The target is the ribonuclease P protein component of a Calditrichota bacterium.

Target sequence: MDNRPAKRFKLPRSIMIKKSGDIKYLLSRGKKISGPTVNLYLRTASEIGVAVLTPKRIGKAYQRNKMKRLIREIYRKNPTWFSGKKVIFLIKRLNADYAGLEREIGQMVQQR

Starting nanobody (numbered sequentially along the chain): EVQLVESGGGLVQAGGSLRLSCVASGIIDSSSYMAWYRQPPGNERDWVATIYRGIPVYADSVKGRFTVSRDNAKNTLYLQMNSLEPEDTATYYCWDLYNNIWGQGTLVTVSS

Folding the sequences together gives this model.
């Protein structure tokens, strides 16, 4: 366990996928890996990138925002899982179990 | 404020080896995410290798031939390239995620 004080690494905003065209392309043409809580959509790219999508039907805004934070933290802690790739996390249901989510996503990455 | 400078490129025969260096000018956290990319002439930039917290990952095309490593005392990222092939001909760039900076590149030409 790393007990280093104070400064945490933050993902730069430049890697957040913002353009709807990029998101639509990845959802339609990316490699899909399905899990119980989340789907991954991946493609090889010239830069890494990440987006987390939370459809309104899965819960209220604060619940969806919590899911986004959990998934971004999992990404931040495991950035080499997606080296050389852009990835979309599509959240299918609420699940606040960080360790379970991390295990789920890690197993999905190994299956690709 | 932080700059990355690659060196070690040159002309080499197929089957040969080269060691690339990327020296950072400024403070880069020893646990930061650093990567090598390459841009073949007339093509898009491709991911080569990443090192994060001492753990390397590689693109399939270079596994077993290339080794990425980092010397934190010298603030330097290395790429040892063995069994070079003409398809490895490219300008090689180092990249630091958290500062989102690229080096200027170093040209590697592999002749048959």
């Amino acid at each position: 366990m790393d007990n280093r004080p104070a400064k945490r690494f933050k993902l730069p905003r430049s890697i957040m996928i913002k353009k709807s065209g990029d998101i639509k392309y990845l959802l339609s043409r990316g490699k899909k890996i399905s899990g119980p809580t989340v789907n991954l959509y991946l493609r090889t790219a010239s830069e890494i990138g990440v987006a987390v999508l939370t459809p309104k039907r899965i819960g209220k805004a604060y619940q969806r925002n919590k899911m986004k934070r959990l998934i971004r933290e999992i990404y931040r802690k495991n950035p080499t899982w997606f080296s050389g790739k852009k990835v979309i996390f599509l959240i299918k249901r609420l699940n606040a179990d960080y360790a379970g989510l991390e295990r789920e996503i890690g197993q999905m990455v190994q299956q690709r | 404020e932080v700059q990355l400078v690659e060196s070690g490129g040159g002309l080499v025969q197929a089957g040969g080896s080269l060691r690339l260096s990327c020296v950072a000018s400024g403070i880069i956290d020893s646990s930061s995410y650093m990567a090598w990319y390459r841009q073949p002439p007339g093509n898009e930039r491709d991911w080569v290798a990443t090192i994060y917290r001492g753990i390397p990952v590689y693109a399939d095309s270079v596994k077993g031939r290339f080794t990425v490593s980092r010397d934190n005392a010298k603030n330097t990222l290395y790429l040892q390239m063995n069994s070079l092939e003409p398809e490895d001909t490219a300008t090689y760039y180092c990249w630091d995620l958290y500062n989102n900076i690229w080096g200027q590149g170093t040209l590697v030409t592999v002749s048959s």

Every structure and binding outcome described here is a computed prediction, not a measurement.

In the starting design, our first template, Tyr52 in CDR2 rests on target Pro79 and Thr80, and Tyr98 in CDR3 on target Phe9. Does the first trial, Y52S+Y98R, bring any binding benefit? None; it is predicted to be a major liability. The variant has no reliable binding pose. Losing both aromatic rings probably costs too much packing, though the two mutations cannot be judged separately.

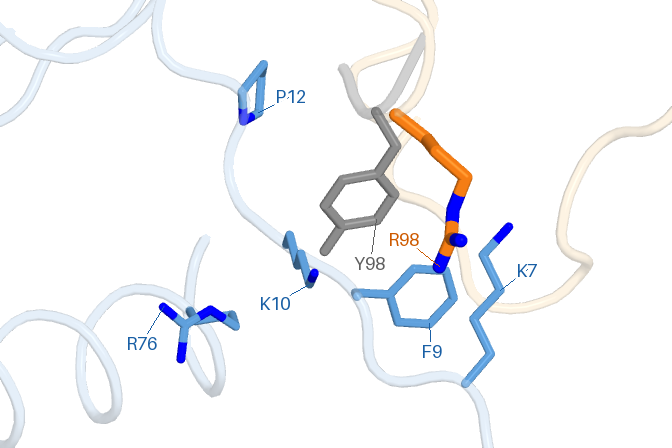
Y98R overlaid on the template's pose, with the old side chain gray, the new one orange, and target residues, including Phe9, Pro12 and Arg76, blue. Throughout, dashed lines are the polar contacts of just the one model drawn; the description keeps to bonds found in a majority of the models.

Pro56 in CDR2 makes no steady contact with the target. How should P56T rank against the template in binding? About level, by prediction. Thr56 also stays clear, which probably explains the tolerance, although the binder's neighbouring Ile55 now meets target Thr80. The template is unchanged.

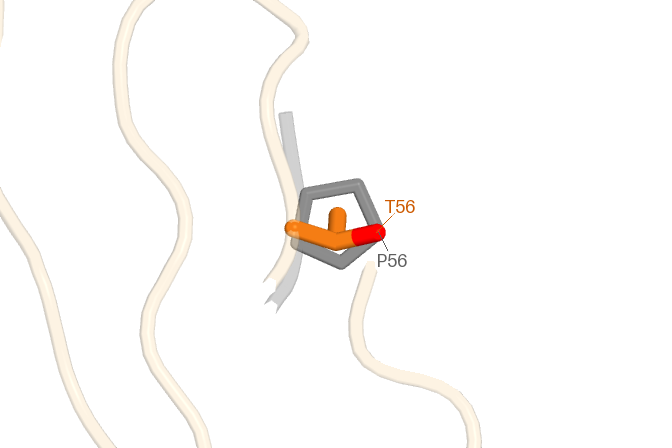
P56T, with no target residue near enough to be drawn.

Leu97 in CDR3 lies against target Pro12 and Ile15. Is Y52E+L97F, which also replaces the ring on target Pro79 and Thr80, expected to increase affinity? No; a large decrease is expected. No convincing complex forms. Glutamate may be a poor partner for that largely nonpolar surface, and phenylalanine may be too bulky for the leucine's place.

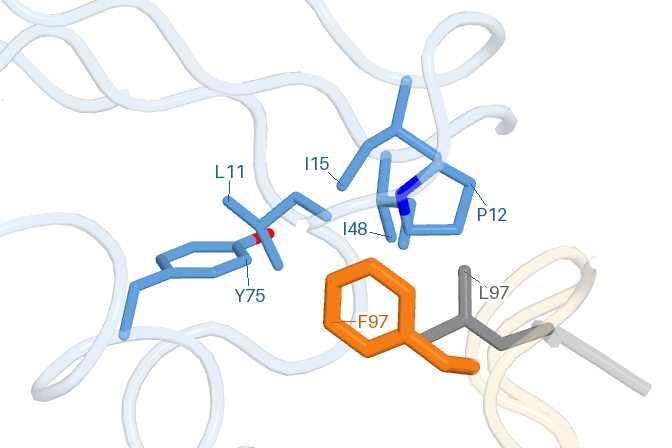
L97F beside target Leu11, Pro12, Ile15, Ile48 and Tyr75.

Is I55V+L97R favourable or unfavourable, given that Ile55 in CDR2 has no lasting contact and Leu97 touches target Pro12 and Ile15? Strongly unfavourable in the prediction, which leaves the pose uncertain. Arginine is the likelier culprit, since it brings a charge to a hydrophobic patch, but it is not tested alone.

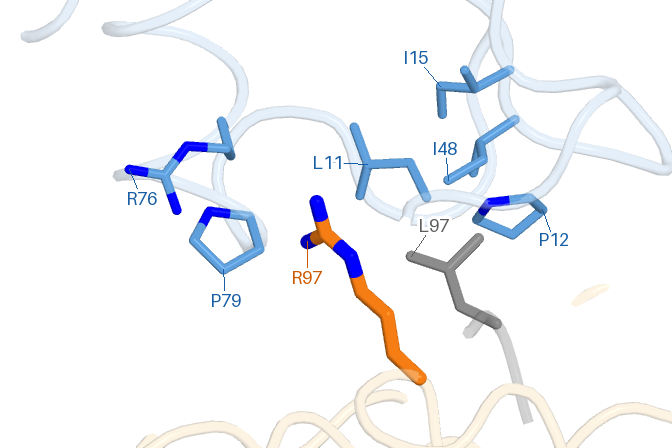
L97R near target Pro12, Ile15, Ile48 and Arg76.

Val57 in CDR2 sits against target Thr80. Is there any benefit from V57Q+L97Y, which changes both that contact and the leucine's hold on target Pro12 and Ile15? No, the modelled binding is far worse, with no dependable pose. Both mutations put larger, more polar groups where aliphatic ones had packed, and either could be responsible.

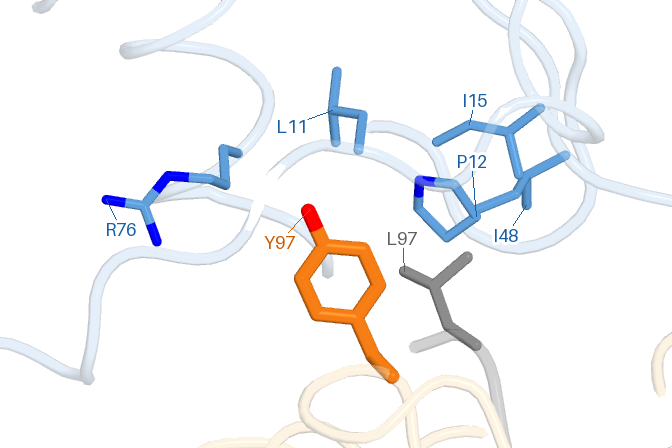
L97Y with target Leu11, Pro12, Ile15 and Ile48.

In CDR1, Asp29 leans on target Phe9, which Ser31 only grazes. Where should D29V+S31V rank against the template? Far below it in predicted binding. The variant finds no well-defined placement. Two branched hydrophobic residues may distort the loop, and removing the aspartate may weaken attraction to the target's basic N-terminal stretch.

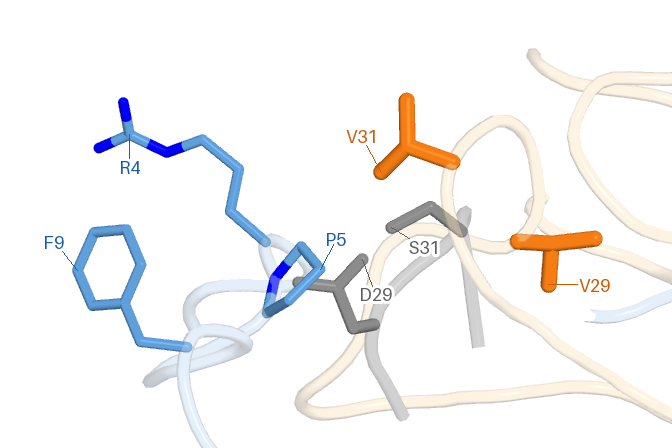
D29V+S31V near target Arg4, Pro5 and Phe9.

Is Y98K, replacing only the CDR3 ring that lies on target Phe9, expected to raise affinity? No; a decrease is expected. Lys98 leaves Phe9 and merely brushes target Pro12, while the binder's Asn100 gains packing against target Ser14. A flexible, charged chain apparently cannot replace the broad face of a ring.

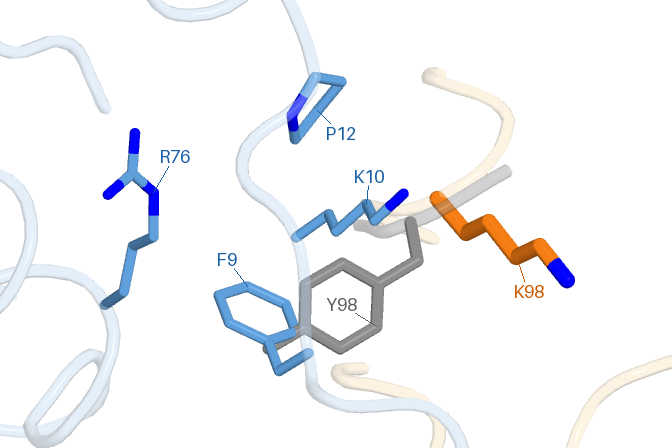
Y98K among target Phe9, Lys10, Pro12 and Arg76.

Y52F removes just the hydroxyl from the CDR2 ring on target Pro79 and Thr80. Is that favourable or unfavourable? Favourable, according to the prediction. Phe52 keeps both partners, so the contacts do not explain the gain. Perhaps the hydroxyl was giving up water without gaining a hydrogen bond. The Y52F variant becomes the template.

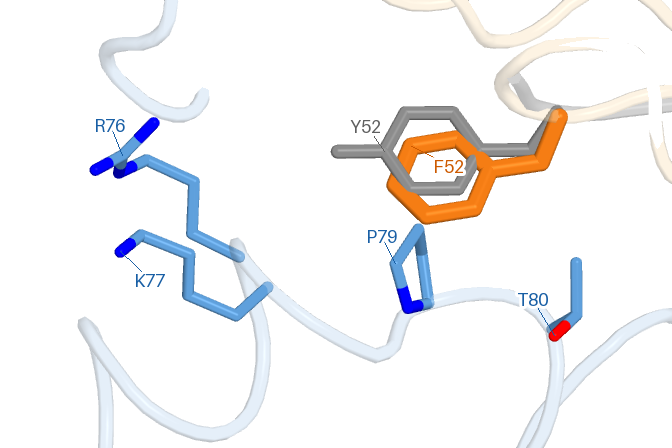
Y52F against target Arg76, Lys77, Pro79 and Thr80.

Phe52 now covers target Pro79 and Thr80, while Pro56 remains out of contact. Does F52H+P56T offer any benefit? None; a large loss is predicted, and the pose becomes unreliable. Since P56T was neutral earlier, suspicion falls on histidine, whose smaller, polar ring probably suits this surface poorly.

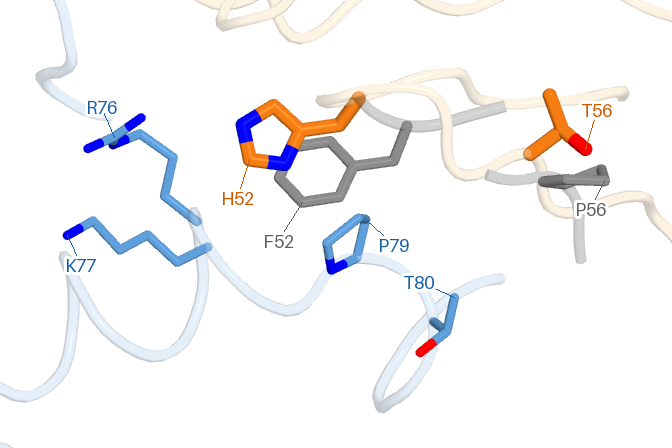
F52H+P56T, with target Arg76, Lys77, Pro79 and Thr80.

Ser32 in CDR1 just reaches target Phe9, and Thr50 in CDR2 hydrogen-bonds to target Ser83. How should S32Y+T50L compare with the template? Its predicted binding falls far below, and no credible pose emerges. Both side chains grow, so crowding is a plausible cause, though the trial cannot say at which site.

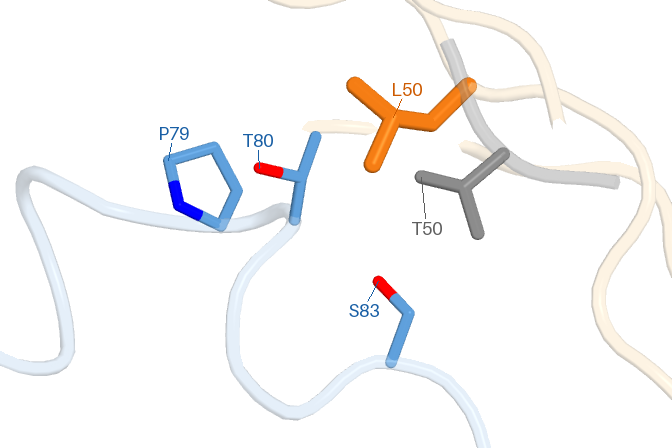
T50L near target Pro79, Thr80 and Ser83.

Is Y98V, putting a small hydrophobic residue in place of the CDR3 tyrosine on target Phe9, expected to increase affinity? No; a steep drop is expected, with no trustworthy pose. Taken with the lysine result, this suggests that position 98 needs the reach and flat surface of a ring, and that hydrophobicity alone is insufficient.

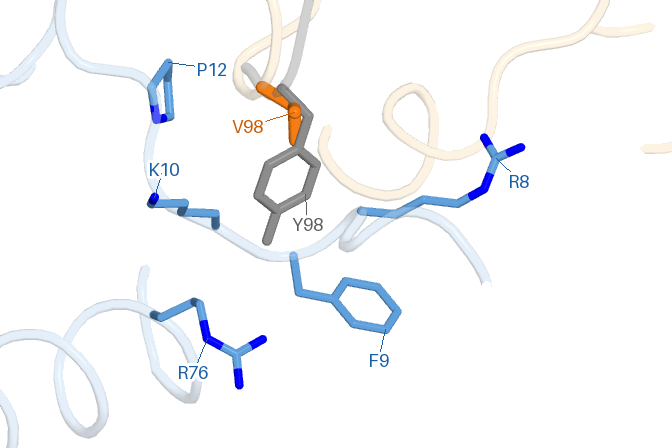
Y98V overlaid on the template's pose, near target Arg8, Phe9 and Pro12.

In CDR3, Trp95 contacts target Ile48, and Leu97 contacts target Pro12 and Ile15. Does W95Y+L97M help or hurt binding? It is predicted to help. Tyr95 retains Ile48, while Met97 gives up Pro12, keeps Ile15 and extends to target Ile48 and Pro79. The binder's Asn100 also settles against Ile15. A smaller ring and a flexible nonpolar chain may fit this patch better together, but neither earns the credit alone. Both mutations join Y52F in the template.

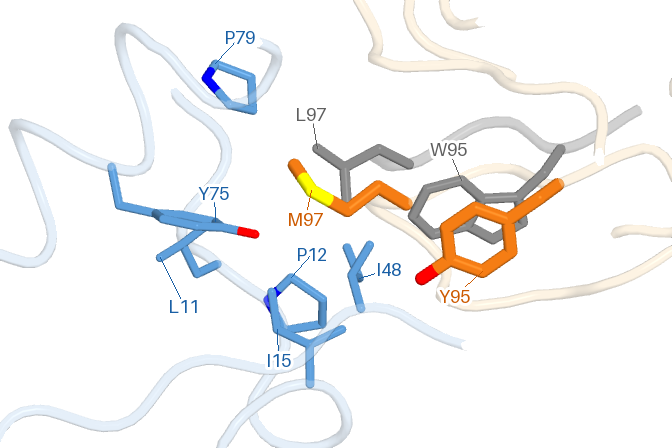
W95Y+L97M with target Pro12, Ile15, Ile48 and Pro79.

In this template, Phe52 touches target Lys77, Pro79 and Thr80, and Tyr95 touches target Ile48. Is anything gained from F52H+Y95W? No, it is a serious predicted liability, leaving the binder without a clear pose. Histidine at 52 again accompanies a large loss, although the returning tryptophan may contribute.

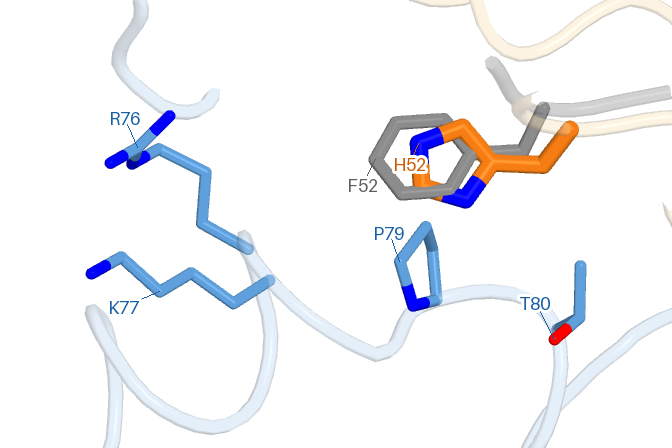
F52H beside target Arg76, Lys77, Pro79 and Thr80.

F52Y+Y95W restores both original rings, changing the same contacts with target Lys77, Pro79, Thr80 and Ile48. How should it rank against the template? Far below in modelled binding. Tyr52 keeps Pro79 and Thr80 but not Lys77, and Trp95 still meets Ile48. The binder's Met97 and Asn100 both lose target Ile15, and its framework Arg45 loses a hydrogen bond to the backbone of target Ser46. The value of Met97 thus seems to depend on the rings that accompany it.

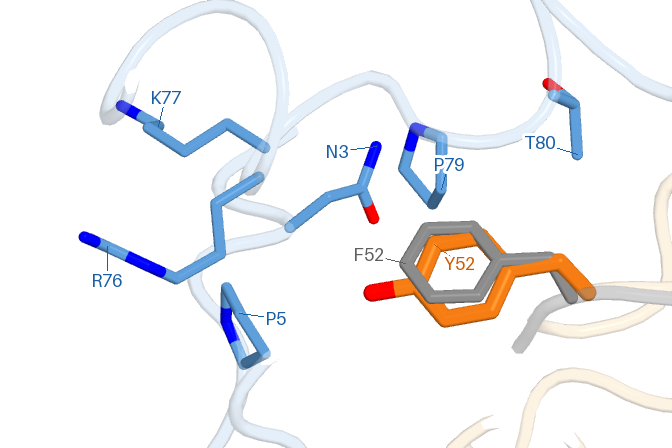
F52Y with target Lys77, Pro79 and Thr80 among the residues drawn.

Asn100 in CDR3 hydrogen-bonds to target Ser14 and lies against target Pro12 and Ile15. Is F52L+N100H, which also removes the ring on target Lys77, Pro79 and Thr80, expected to strengthen binding? No; much weaker binding is expected, and the pose is unresolved. Leucine lacks a flat face and histidine may not reproduce the asparagine's hydrogen bond, so either could matter.

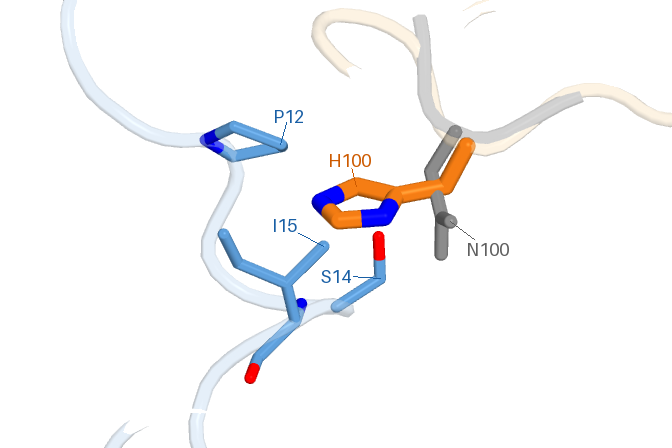
N100H overlaid on the template's pose, beside target Pro12, Ser14 and Ile15.

Tyr33 in CDR1 rests on target Pro79 and hydrogen-bonds to target Ser83, while Tyr98 rests on target Phe9. Is Y33G+Y98P favourable or unfavourable? Highly unfavourable, as computed. The binder shifts, with Gly33 only skimming Pro79 and Pro98 only skimming target Pro12. Its Met97 loses target Ile15 and Ile48, and its Arg45 loses the bond to target Ser46. The two tyrosines probably help hold the rest of the interface in register.

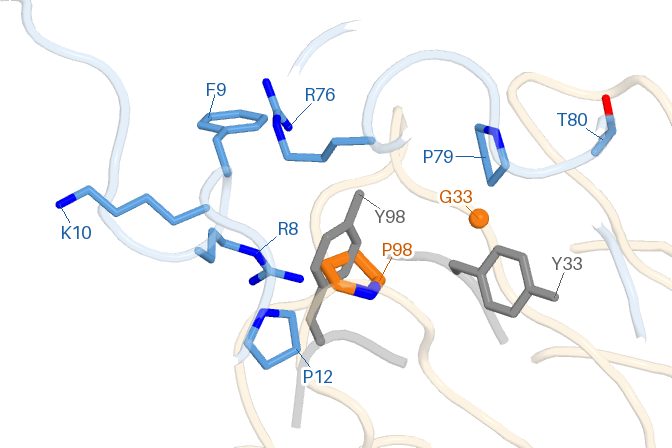
Y33G+Y98P with target Phe9, Pro12, Pro79 and Thr80.

Thr50 hydrogen-bonds to target Ser83, and Pro56 has no regular partner. Does T50G+P56T bring any benefit? Yes, a predicted benefit. Neither new residue holds a steady contact, and the binder's Phe52 lets go of target Thr80. However, its Tyr33 gains target Ile48, and the backbone of its Arg45 gains a hydrogen bond to target Ser46. Removing the side chain at 50 may let the surfaces settle closer, which would fit the loss seen with leucine there. P56T was neutral on an earlier template, but Gly50 is never tested alone. Both mutations enter the template.

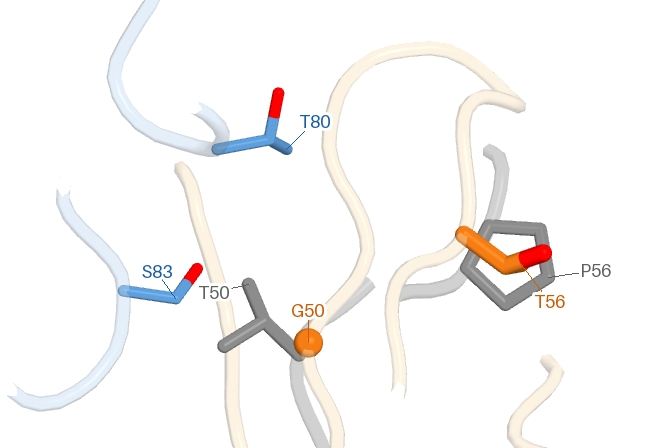
T50G+P56T near target Thr80 and Ser83.

Tyr33 now spans target Ile48, Pro79 and Thr80 and hydrogen-bonds to target Ser83. Where should Y33S rank against the template? Far below it in predicted binding, with no reliable pose. Serine keeps a hydroxyl, but is presumably too short to reach Ser83 or replace the ring's packing.

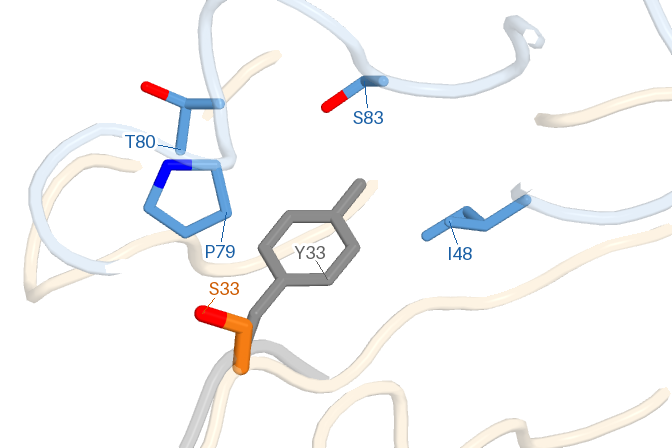
Y33S overlaid on the template's pose, with target Ile48, Pro79, Thr80 and Ser83.

The best design overall carries T50G+Y52F+P56T+W95Y+L97M. It is predicted to bind far better than the starting nanobody, with a confidently modelled interface.

Final sequence: EVQLVESGGGLVQAGGSLRLSCVASGIIDSSSYMAWYRQPPGNERDWVAGIFRGITVYADSVKGRFTVSRDNAKNTLYLQMNSLEPEDTATYYCYDMYNNIWGQGTLVTVSS

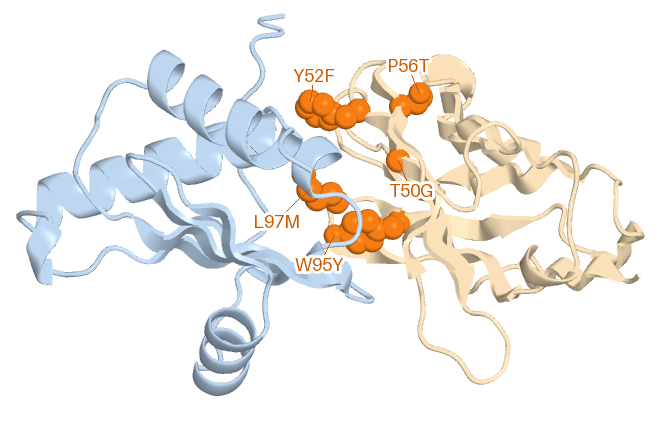
The final complex, with the target pale blue, the binder pale orange, and side chains that differ from the start as orange spheres.

For this target, the predictions favor aromatic packing around its Pro79 and Ile48. Binder position 33 prefers tyrosine, which covers both residues and bonds to target Ser83. Position 52 does best with phenylalanine, on target Lys77 and Pro79. Tyr95 on Ile48 and Met97 on Pro79 are favored as a pair. Tyrosine is also preferred at 98, where it finally packs against target Arg8 and bonds to its backbone. Glycine at 50 does well alongside Thr56, so the original threonine's hydrogen bond appears dispensable.

Other binder residues support this core, though none is tested alone. Asp29 forms a salt bridge with target Arg8, Val57 covers target Thr80, and Asn100 bonds to target Ser14 while touching target Pro12 and Ile15. In the framework, Arg45 bonds to target Ser46, Trp47 lies on target Ser83 and Gly84, and Trp102 on target Glu47.

The predictions argue most directly against shrinking Tyr33 or replacing Tyr98 with lysine or valine. Less certainly, because these came in paired mutations, they disfavor polar or non-aromatic residues at 52, rings or arginine at 97, and added bulk at 32 or 50.